Mutating a helical minibinder against a DUF86 protein

An isoleucine on a loop marks this binding site, offering a hydrophobic foothold among many charged side chains. It belongs to the target, a DUF86 domain-containing protein from the Terrabacteria group.

Target sequence: MDTRVIEARLRKLNAYVGKLKTYRNVTIDEYLGDEDLQSIVERRMQLAIQVCIDIGNYIIAHRRLEIPDEEENIFVVLGHHHIIPEELAERIKGMIRFRNILVRDYLEIDQTIVHNILTHSLQDFDEFARAIVVWMDCEG

Starting minibinder, 91 residues: SEKREEYKKRLEEIKKKFDELFAEMKRKGVDPKLIKLQEKWFNTNYERYKSALNDDEFVNDEDDIFTMFGFLDTLFPYFEEIFEKEIKKMQ

Co-folded model of the target and the binder:
Amino acid sequence: MDTRVIEARLRKLNAYVGKLKTYRNVTIDEYLGDEDLQSIVERRMQLAIQVCIDIGNYIIAHRRLEIPDEEENIFVVLGHHHIIPEELAERIKGMIRFRNILVRDYLEIDQTIVHNILTHSLQDFDEFARAIVVWMDCEG
Amino acid sequence: SEKREEYKKRLEEIKKKFDELFAEMKRKGVDPKLIKLQEKWFNTNYERYKSALNDDEFVNDEDDIFTMFGFLDTLFPYFEEIFEKEIKKMQ
């Protein structure tokens, strides 16, 4: 396996999550009142989630794992094969559903949910990155 | 960039190859429910990478281009292998 593909994606993930962390102390009132900030946070979350999907798809293909029946089940497959912890897989599964809302402009996004993720859930990205690094080290 | 245009050309070649592969799956009598699932998986990924090629924020440096070639060289050949195996089962 060429780990450089995954490592390049992990660098991007760290950059997107790092940007999001600069805003994690923003109050709900400040966030709801700032549409420019909302756009920045939404975009960086979309990009971070996309990186996780890309890494998951790459691993599934490289290890010839079962193709999930829905895209949101990518992380369930990774958890089933012990590439990431199963409990983390369940938390991240919701990120794909959230990402699909972010890319569709015709639905109103609940900004209180976005703020909650920004302030409480960014560590799930860190846990994912660590699990992938640990897995790559065990495979080498 | 020149590399981005090369990526676009390769992605369209992949699309053409898979359209022919799905047509062959239908001709050989592969289970229509399985064809629909595999088409959905292919199209979801194809559209993602096609959209990413037109998004300067997502594909904007050598690392992005490098990883896109890595995905094209790993993800879609795996899809092709799986789908061809289903065709062979019909023999």
């Amino acid at each position: 396996m060429d780990t450089r593909v995954i490592e390049a994606r992990l660098r991007k993930l760290n950059a997107y999550v790092g940007k999001l962390k600069t805003y994690r102390n923003v109050t709900i009132d400040e966030y709801l009142g700032d549409e420019d900030l909302q756009s920045i946070v939404e975009r960086r979350m979309q990009l971070a989630i996309q990186v996780c999907i890309d890494i998951g798809n790459y691993i599934i293909a490289h290890r010839r794992l079962e193709i999930p029946d829905e895209e949101e089940n990518i992380f369930v497959v990774l958890g089933h094969h012990h590439i990431i912890p199963e409990e983390l897989a369940e938390r991240i599964k919701g990120m794909i559903r959230f990402r699909n809302i972010l890319v569709r402009d015709y639905l109103e996004i609940d900004q209180t949910i976005v703020h909650n993720i920004l302030t409480h859930s960014l560590q799930d990205f860190d846990e994912f990155a660590r699990a992938i690094v640990v897995w790559m080290d065990c495979e080498g | 960039s020149e590399k981005r245009e090369e990526y676009k050309k390769r992605l369209e070649e992949i699309k053409k190859k898979f359209d022919e592969l799905f047509a062959e799956m239908k001709r050989k009598g592969v289970d229509p429910k399985l064809i629909k699932l595999q088409e959905k998986w292919f199209n979801t990924n194809y559209e993602r990478y096609k959209s990413a090629l037109n998004d300067d924020e997502f594909v904007n440096d050598e690392d992005d281009i490098f990883t896109m070639f890595g995905f094209l060289d790993t993800l879609f050949p795996y899809f092709e292998e799986i789908f061809e195996k289903e065709i062979k089962k019909m023999q």

Each step made one mutation in the working design, meaning the best design so far. All structures and effects on binding came from computation, not experiment.

Step 1, R48L, gave a predicted loss. In the binder's second helix, Arg48 had lain against target Gln50 and formed a salt bridge with Glu71, though near the like-charged Arg99. Leucine instead touched target Gln46, Leu47 and Gln50, and the binder sat differently. The new nonpolar contact apparently could not replace the charge pairing.

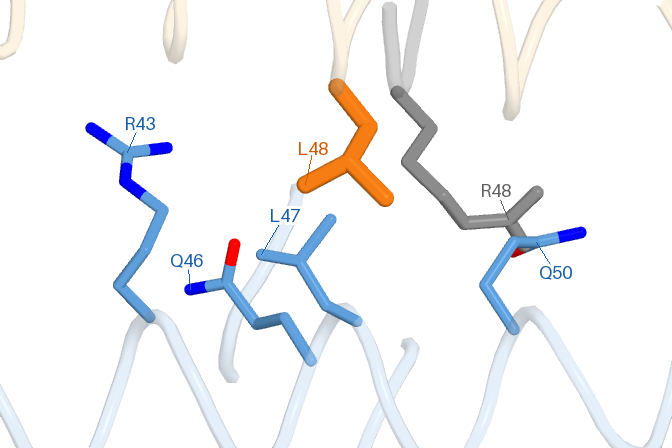
R48L with target Arg43, Gln46, Leu47 and Gln50, the old binder overlaid on the new pose (old side chain gray, new orange, target blue). These views use one predicted model apiece and draw its polar contacts as dashes; a bond that most other predictions lack is treated as absent in the text.

Step 2, F79L in the fourth helix, left predicted binding about the same. Leucine kept phenylalanine's contact with target Ile67, the loop isoleucine. Elsewhere, binder Trp41 gained contact with target Asn57, while binder Thr67 lost target Ala8. The working design kept Phe79.

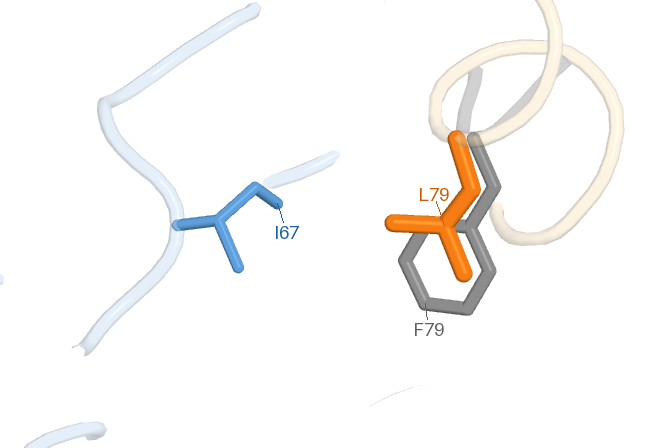
F79L beside target Ile67.

Step 3, F71H, made no clear difference to predicted binding. Phe71, in the fourth helix, had rested on target Val5, Arg9, Asp54 and Tyr58. Histidine hydrogen-bonded to Asp54 in a different binding pose, perhaps offsetting the lost packing. It was not adopted.

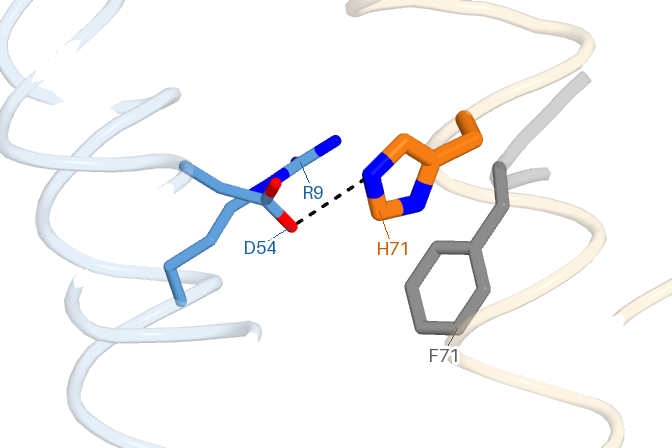
F71H with target Arg9 and Asp54, the old binder overlaid on the new pose.

Step 4, I82T, was predicted to diminish binding. Ile82 in the fourth helix had leaned on target Ile67, which the smaller, more polar threonine hardly reached. Binder Tyr78 also lost its hydrogen bond to the backbone of target Arg64. Although binder Trp41 gained target Asn57, the hold on the loop probably loosened.

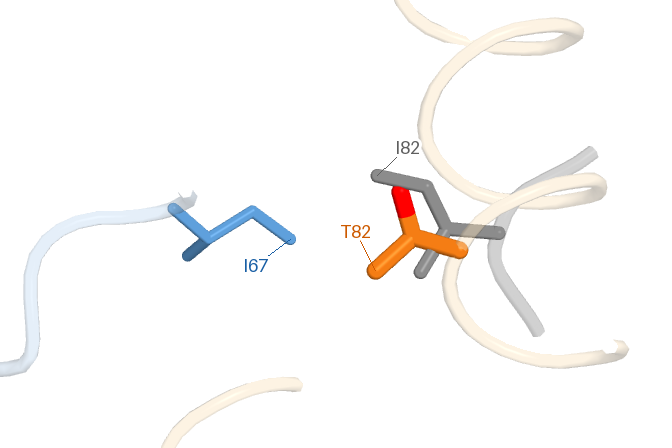
I82T beside target Ile67.

Step 5, E20D, brought a predicted gain. Neither glutamate nor the shorter aspartate made lasting contact with the target from this first-helix position, so the contacts do not explain the result. Asp20 entered the working design.

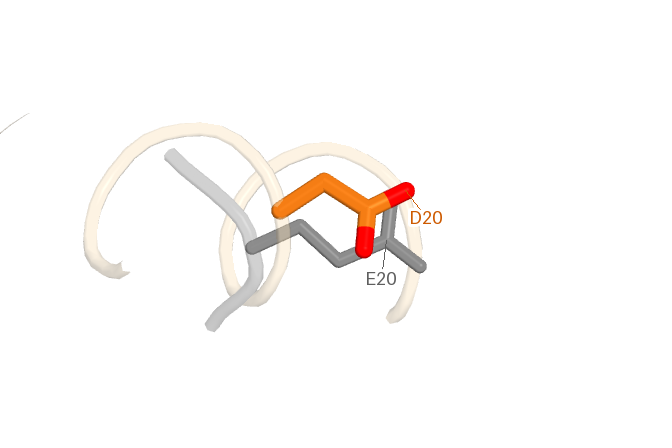
E20D, with no target residue near enough to draw.

Step 6, F71R, produced a large predicted loss. The ring's packing against the target gave way to a complex that could not be modelled reliably. Since histidine had been tolerated, the position may prefer a ring to a long, positive side chain, which target Arg9 could repel.

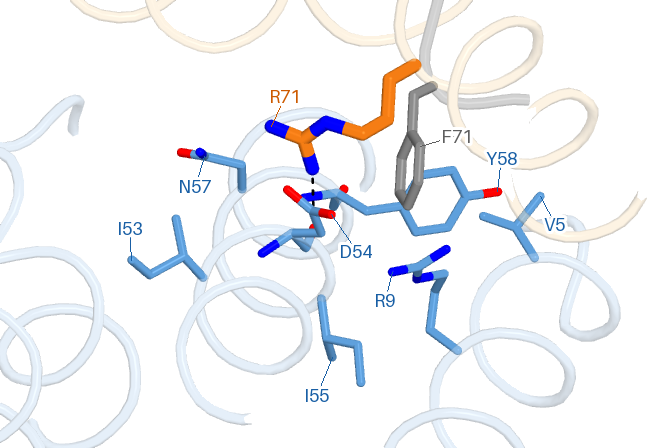
F71R with target Val5, Arg9, Ile53, Asp54, Ile55, Asn57 and Tyr58.

With R48Y in step 7, the design was predicted to bind more weakly. In the working design, Arg48 now formed salt bridges with target Asp54 and Glu71. Tyrosine kept the Gln50 contact and touched and hydrogen-bonded to Asp54, while binder Phe58 gained target Leu47. As with leucine, losing the positive charge was the likely cost.

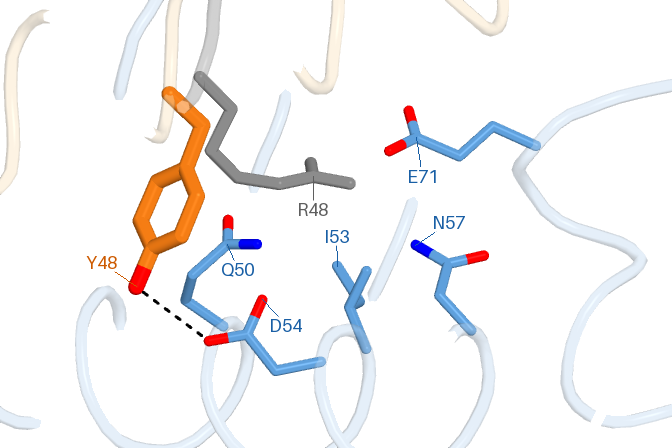
R48Y with target Gln50, Ile53, Asp54, Asn57 and Glu71.

Step 8, D63E, was predicted to boost binding. Early in the fourth helix, glutamate touched target Ala8 and paired with Arg11, just as aspartate had. Its extra length may have let the binder settle better, since binder Tyr49 and Phe58 gained packing against target Asp54 and Leu47, respectively. Glu63 was carried forward with Asp20.

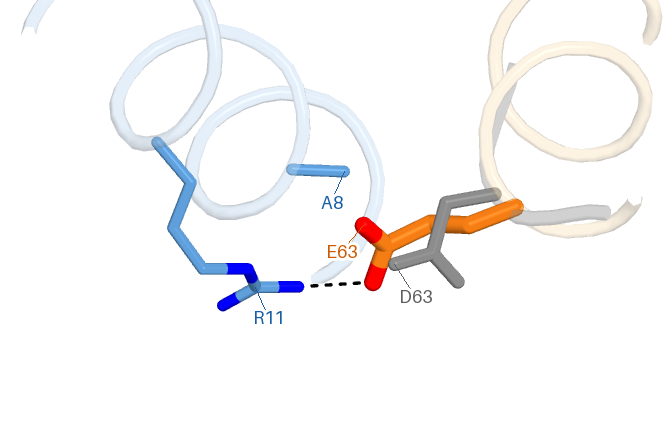
D63E with target Ala8 and Arg11.

Step 9 repeated F79L, and the design was predicted to bind much more weakly. Leucine again kept the contact with target Ile67, and binder Trp41 gained target Pro68, but binder Tyr49 lost its packing and hydrogen bond with target Asp54. That indirect loss may have contributed. A mutation that looked neutral in one background proved costly in another.

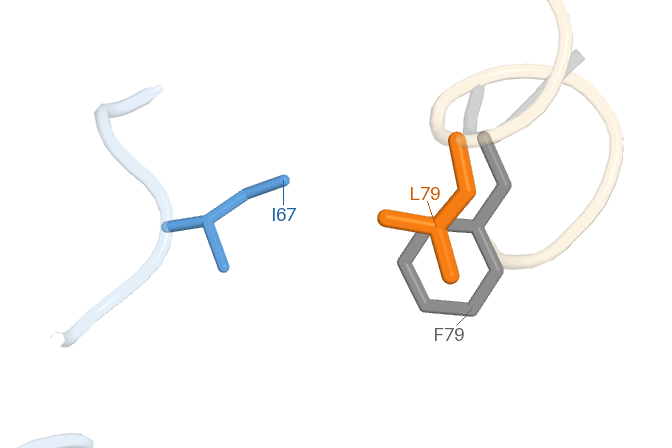
F79L beside target Ile67.

Step 10, F66I, led to a predicted loss. Phe66 in the fourth helix had covered target Arg4 and Val5, whereas isoleucine found no stable partner, probably lacking the ring's reach. Target Asp54 also lost its salt bridge to binder Arg48 and its hydrogen bond to binder Tyr49.

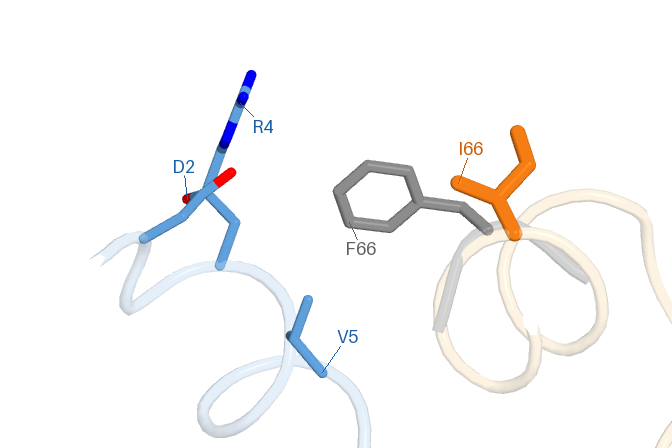
F66I with target Asp2, Arg4 and Val5.

After E57D in step 11, predicted binding was essentially unchanged. Glu57 in the third helix had paired with target Arg43 and Arg44. Aspartate gave up Arg44 but added packing against Arg43 and Leu47, and the backbone hydrogen bond to target Tyr16 remained. This seemingly even trade was not kept.

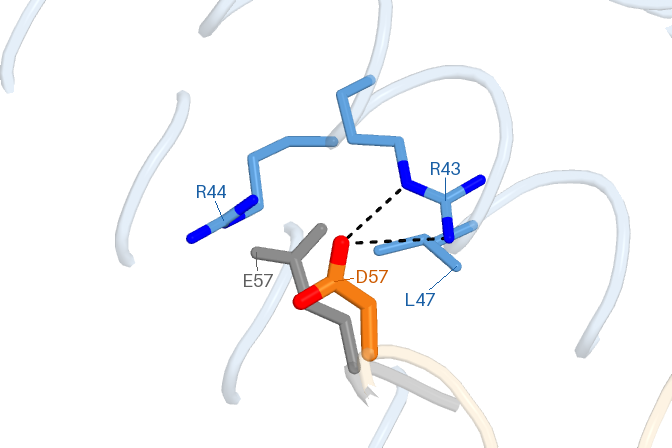
E57D with target Arg43, Arg44 and Leu47.

Step 12, L75F, was predicted to diminish binding. Leu75 in the fourth helix had only grazed target Asn57 and Ala61. Phenylalanine pressed against Asn57, and binder Trp41 gained target Pro68, Glu71 and Ile74. These added contacts do not explain the loss, though the larger ring may have strained the fit.

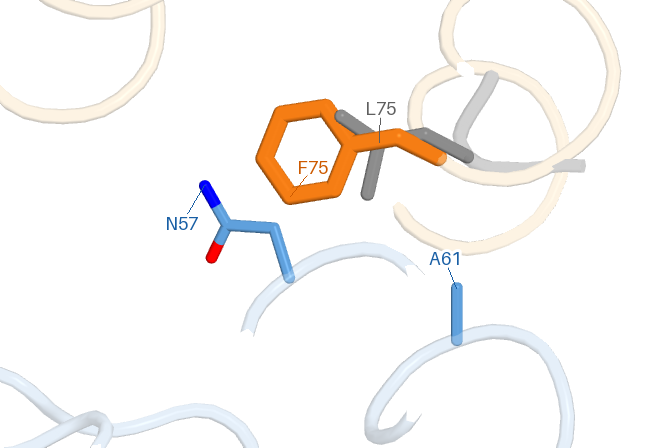
L75F with target Asn57 and Ala61.

Step 13, E81R, resulted in a predicted loss. Glu81 in the fourth helix had formed a salt bridge with target Arg64. Arginine put a positive charge beside that same residue, most likely turning attraction into repulsion.

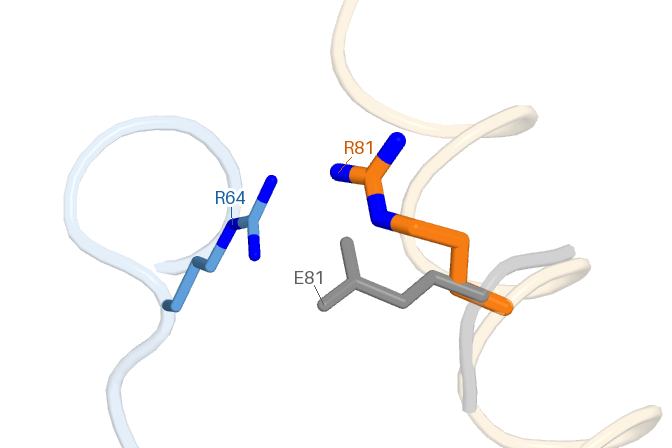
E81R beside target Arg64.

With P77E in step 14, the design was predicted to bind more tightly. Pro77 had made no lasting target contact, and glutamate only brushed target Arg64. Binder Leu37 and Gln38, however, gained contact with target Ile67, and binder Lys40 hydrogen-bonded to the backbone of target Asp69. Binder Arg48 lost its pairing with target Glu71 but escaped Arg99, while binder Tyr49 lost its hydrogen bond to target Asp54. Removing proline may have relaxed the fourth helix, and a negative charge plausibly suited Arg64. Glu77 joined the working design.

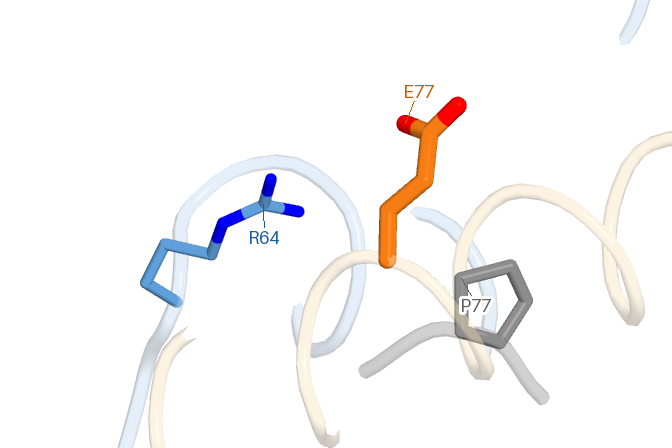
P77E beside target Arg64.

Step 15, T67S, had little predicted effect. At this fourth-helix position, serine kept threonine's hydrogen bond and packing with target Arg9 but lost Val5, and binder Gln38 lost target Ile67. The hydroxyl seemed to matter more than the methyl group. Thr67 stayed.

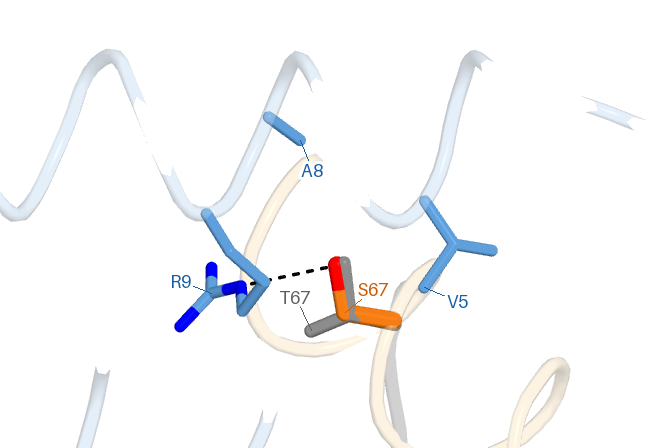
T67S with target Val5, Ala8 and Arg9.

Step 16, I82L, was predicted to be roughly neutral and was set aside. Ile82 by now only skimmed target Ile67, as did leucine, while binder Asp64 lost its salt bridge to target Lys12. Unlike threonine, leucine preserved the position's size and hydrophobicity, which may explain the tolerance.

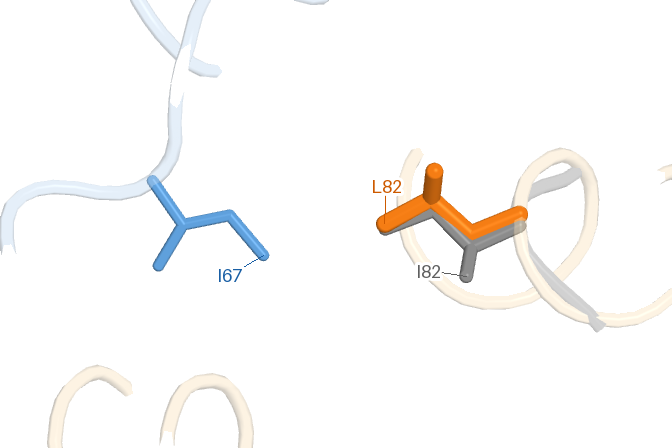
I82L beside target Ile67.

Step 17, D64E, left predicted binding about level. Asp64 in the fourth helix had formed salt bridges with target Arg9 and Lys12. Glutamate still paired with Arg9 and lay against Lys12, suggesting that either acid could serve. Asp64 was retained.

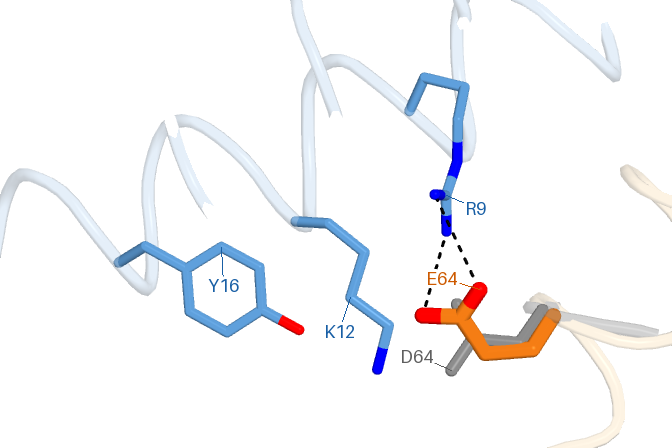
D64E with target Arg9, Lys12 and Tyr16.

The best design was E20D+D63E+P77E, with a confidently modelled interface and a large predicted gain over the start.

Final sequence: SEKREEYKKRLEEIKKKFDDLFAEMKRKGVDPKLIKLQEKWFNTNYERYKSALNDDEFVNDEEDIFTMFGFLDTLFEYFEEIFEKEIKKMQ

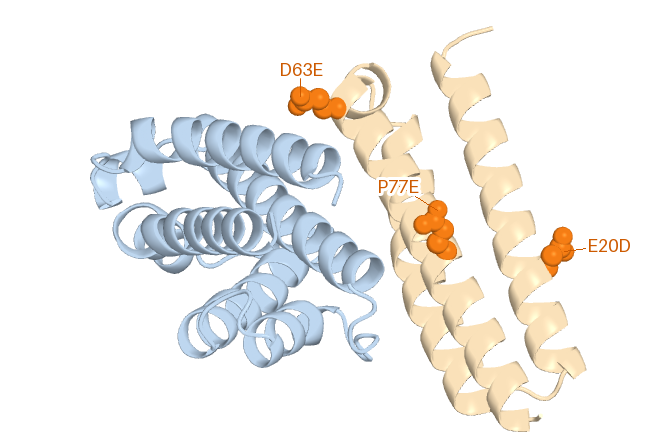
The final complex, target pale blue and binder pale orange, with the side chains of E20D+D63E+P77E as orange spheres.

The predictions favor a binder whose fourth helix sets acids against the target's positive charges: Glu63 against Arg11, either acid at 64 against Arg9 and Lys12, and Glu81 against Arg64, with glutamate preferred to proline at nearby binder position 77. Along that helix they favor phenylalanine at 66 over target Arg4 and Val5, a small hydroxyl side chain at 67 for target Arg9, and a ring at 71. Leucine at 75, phenylalanine at 79 and isoleucine or leucine at 82 are also favored, despite little direct contact in the final model.

In the binder's second helix, arginine is preferred at 48, facing target Asp54. Binder Leu37, Gln38 and Trp41 cover target Ile67, while binder Lys40 and Tyr78 hydrogen-bond to that loop's backbone, though none of these was mutated. The predictions argue against arginine at binder positions 71 or 81, removing the charge at 48, enlarging 75, shrinking 66 or 79, and making 82 small and polar.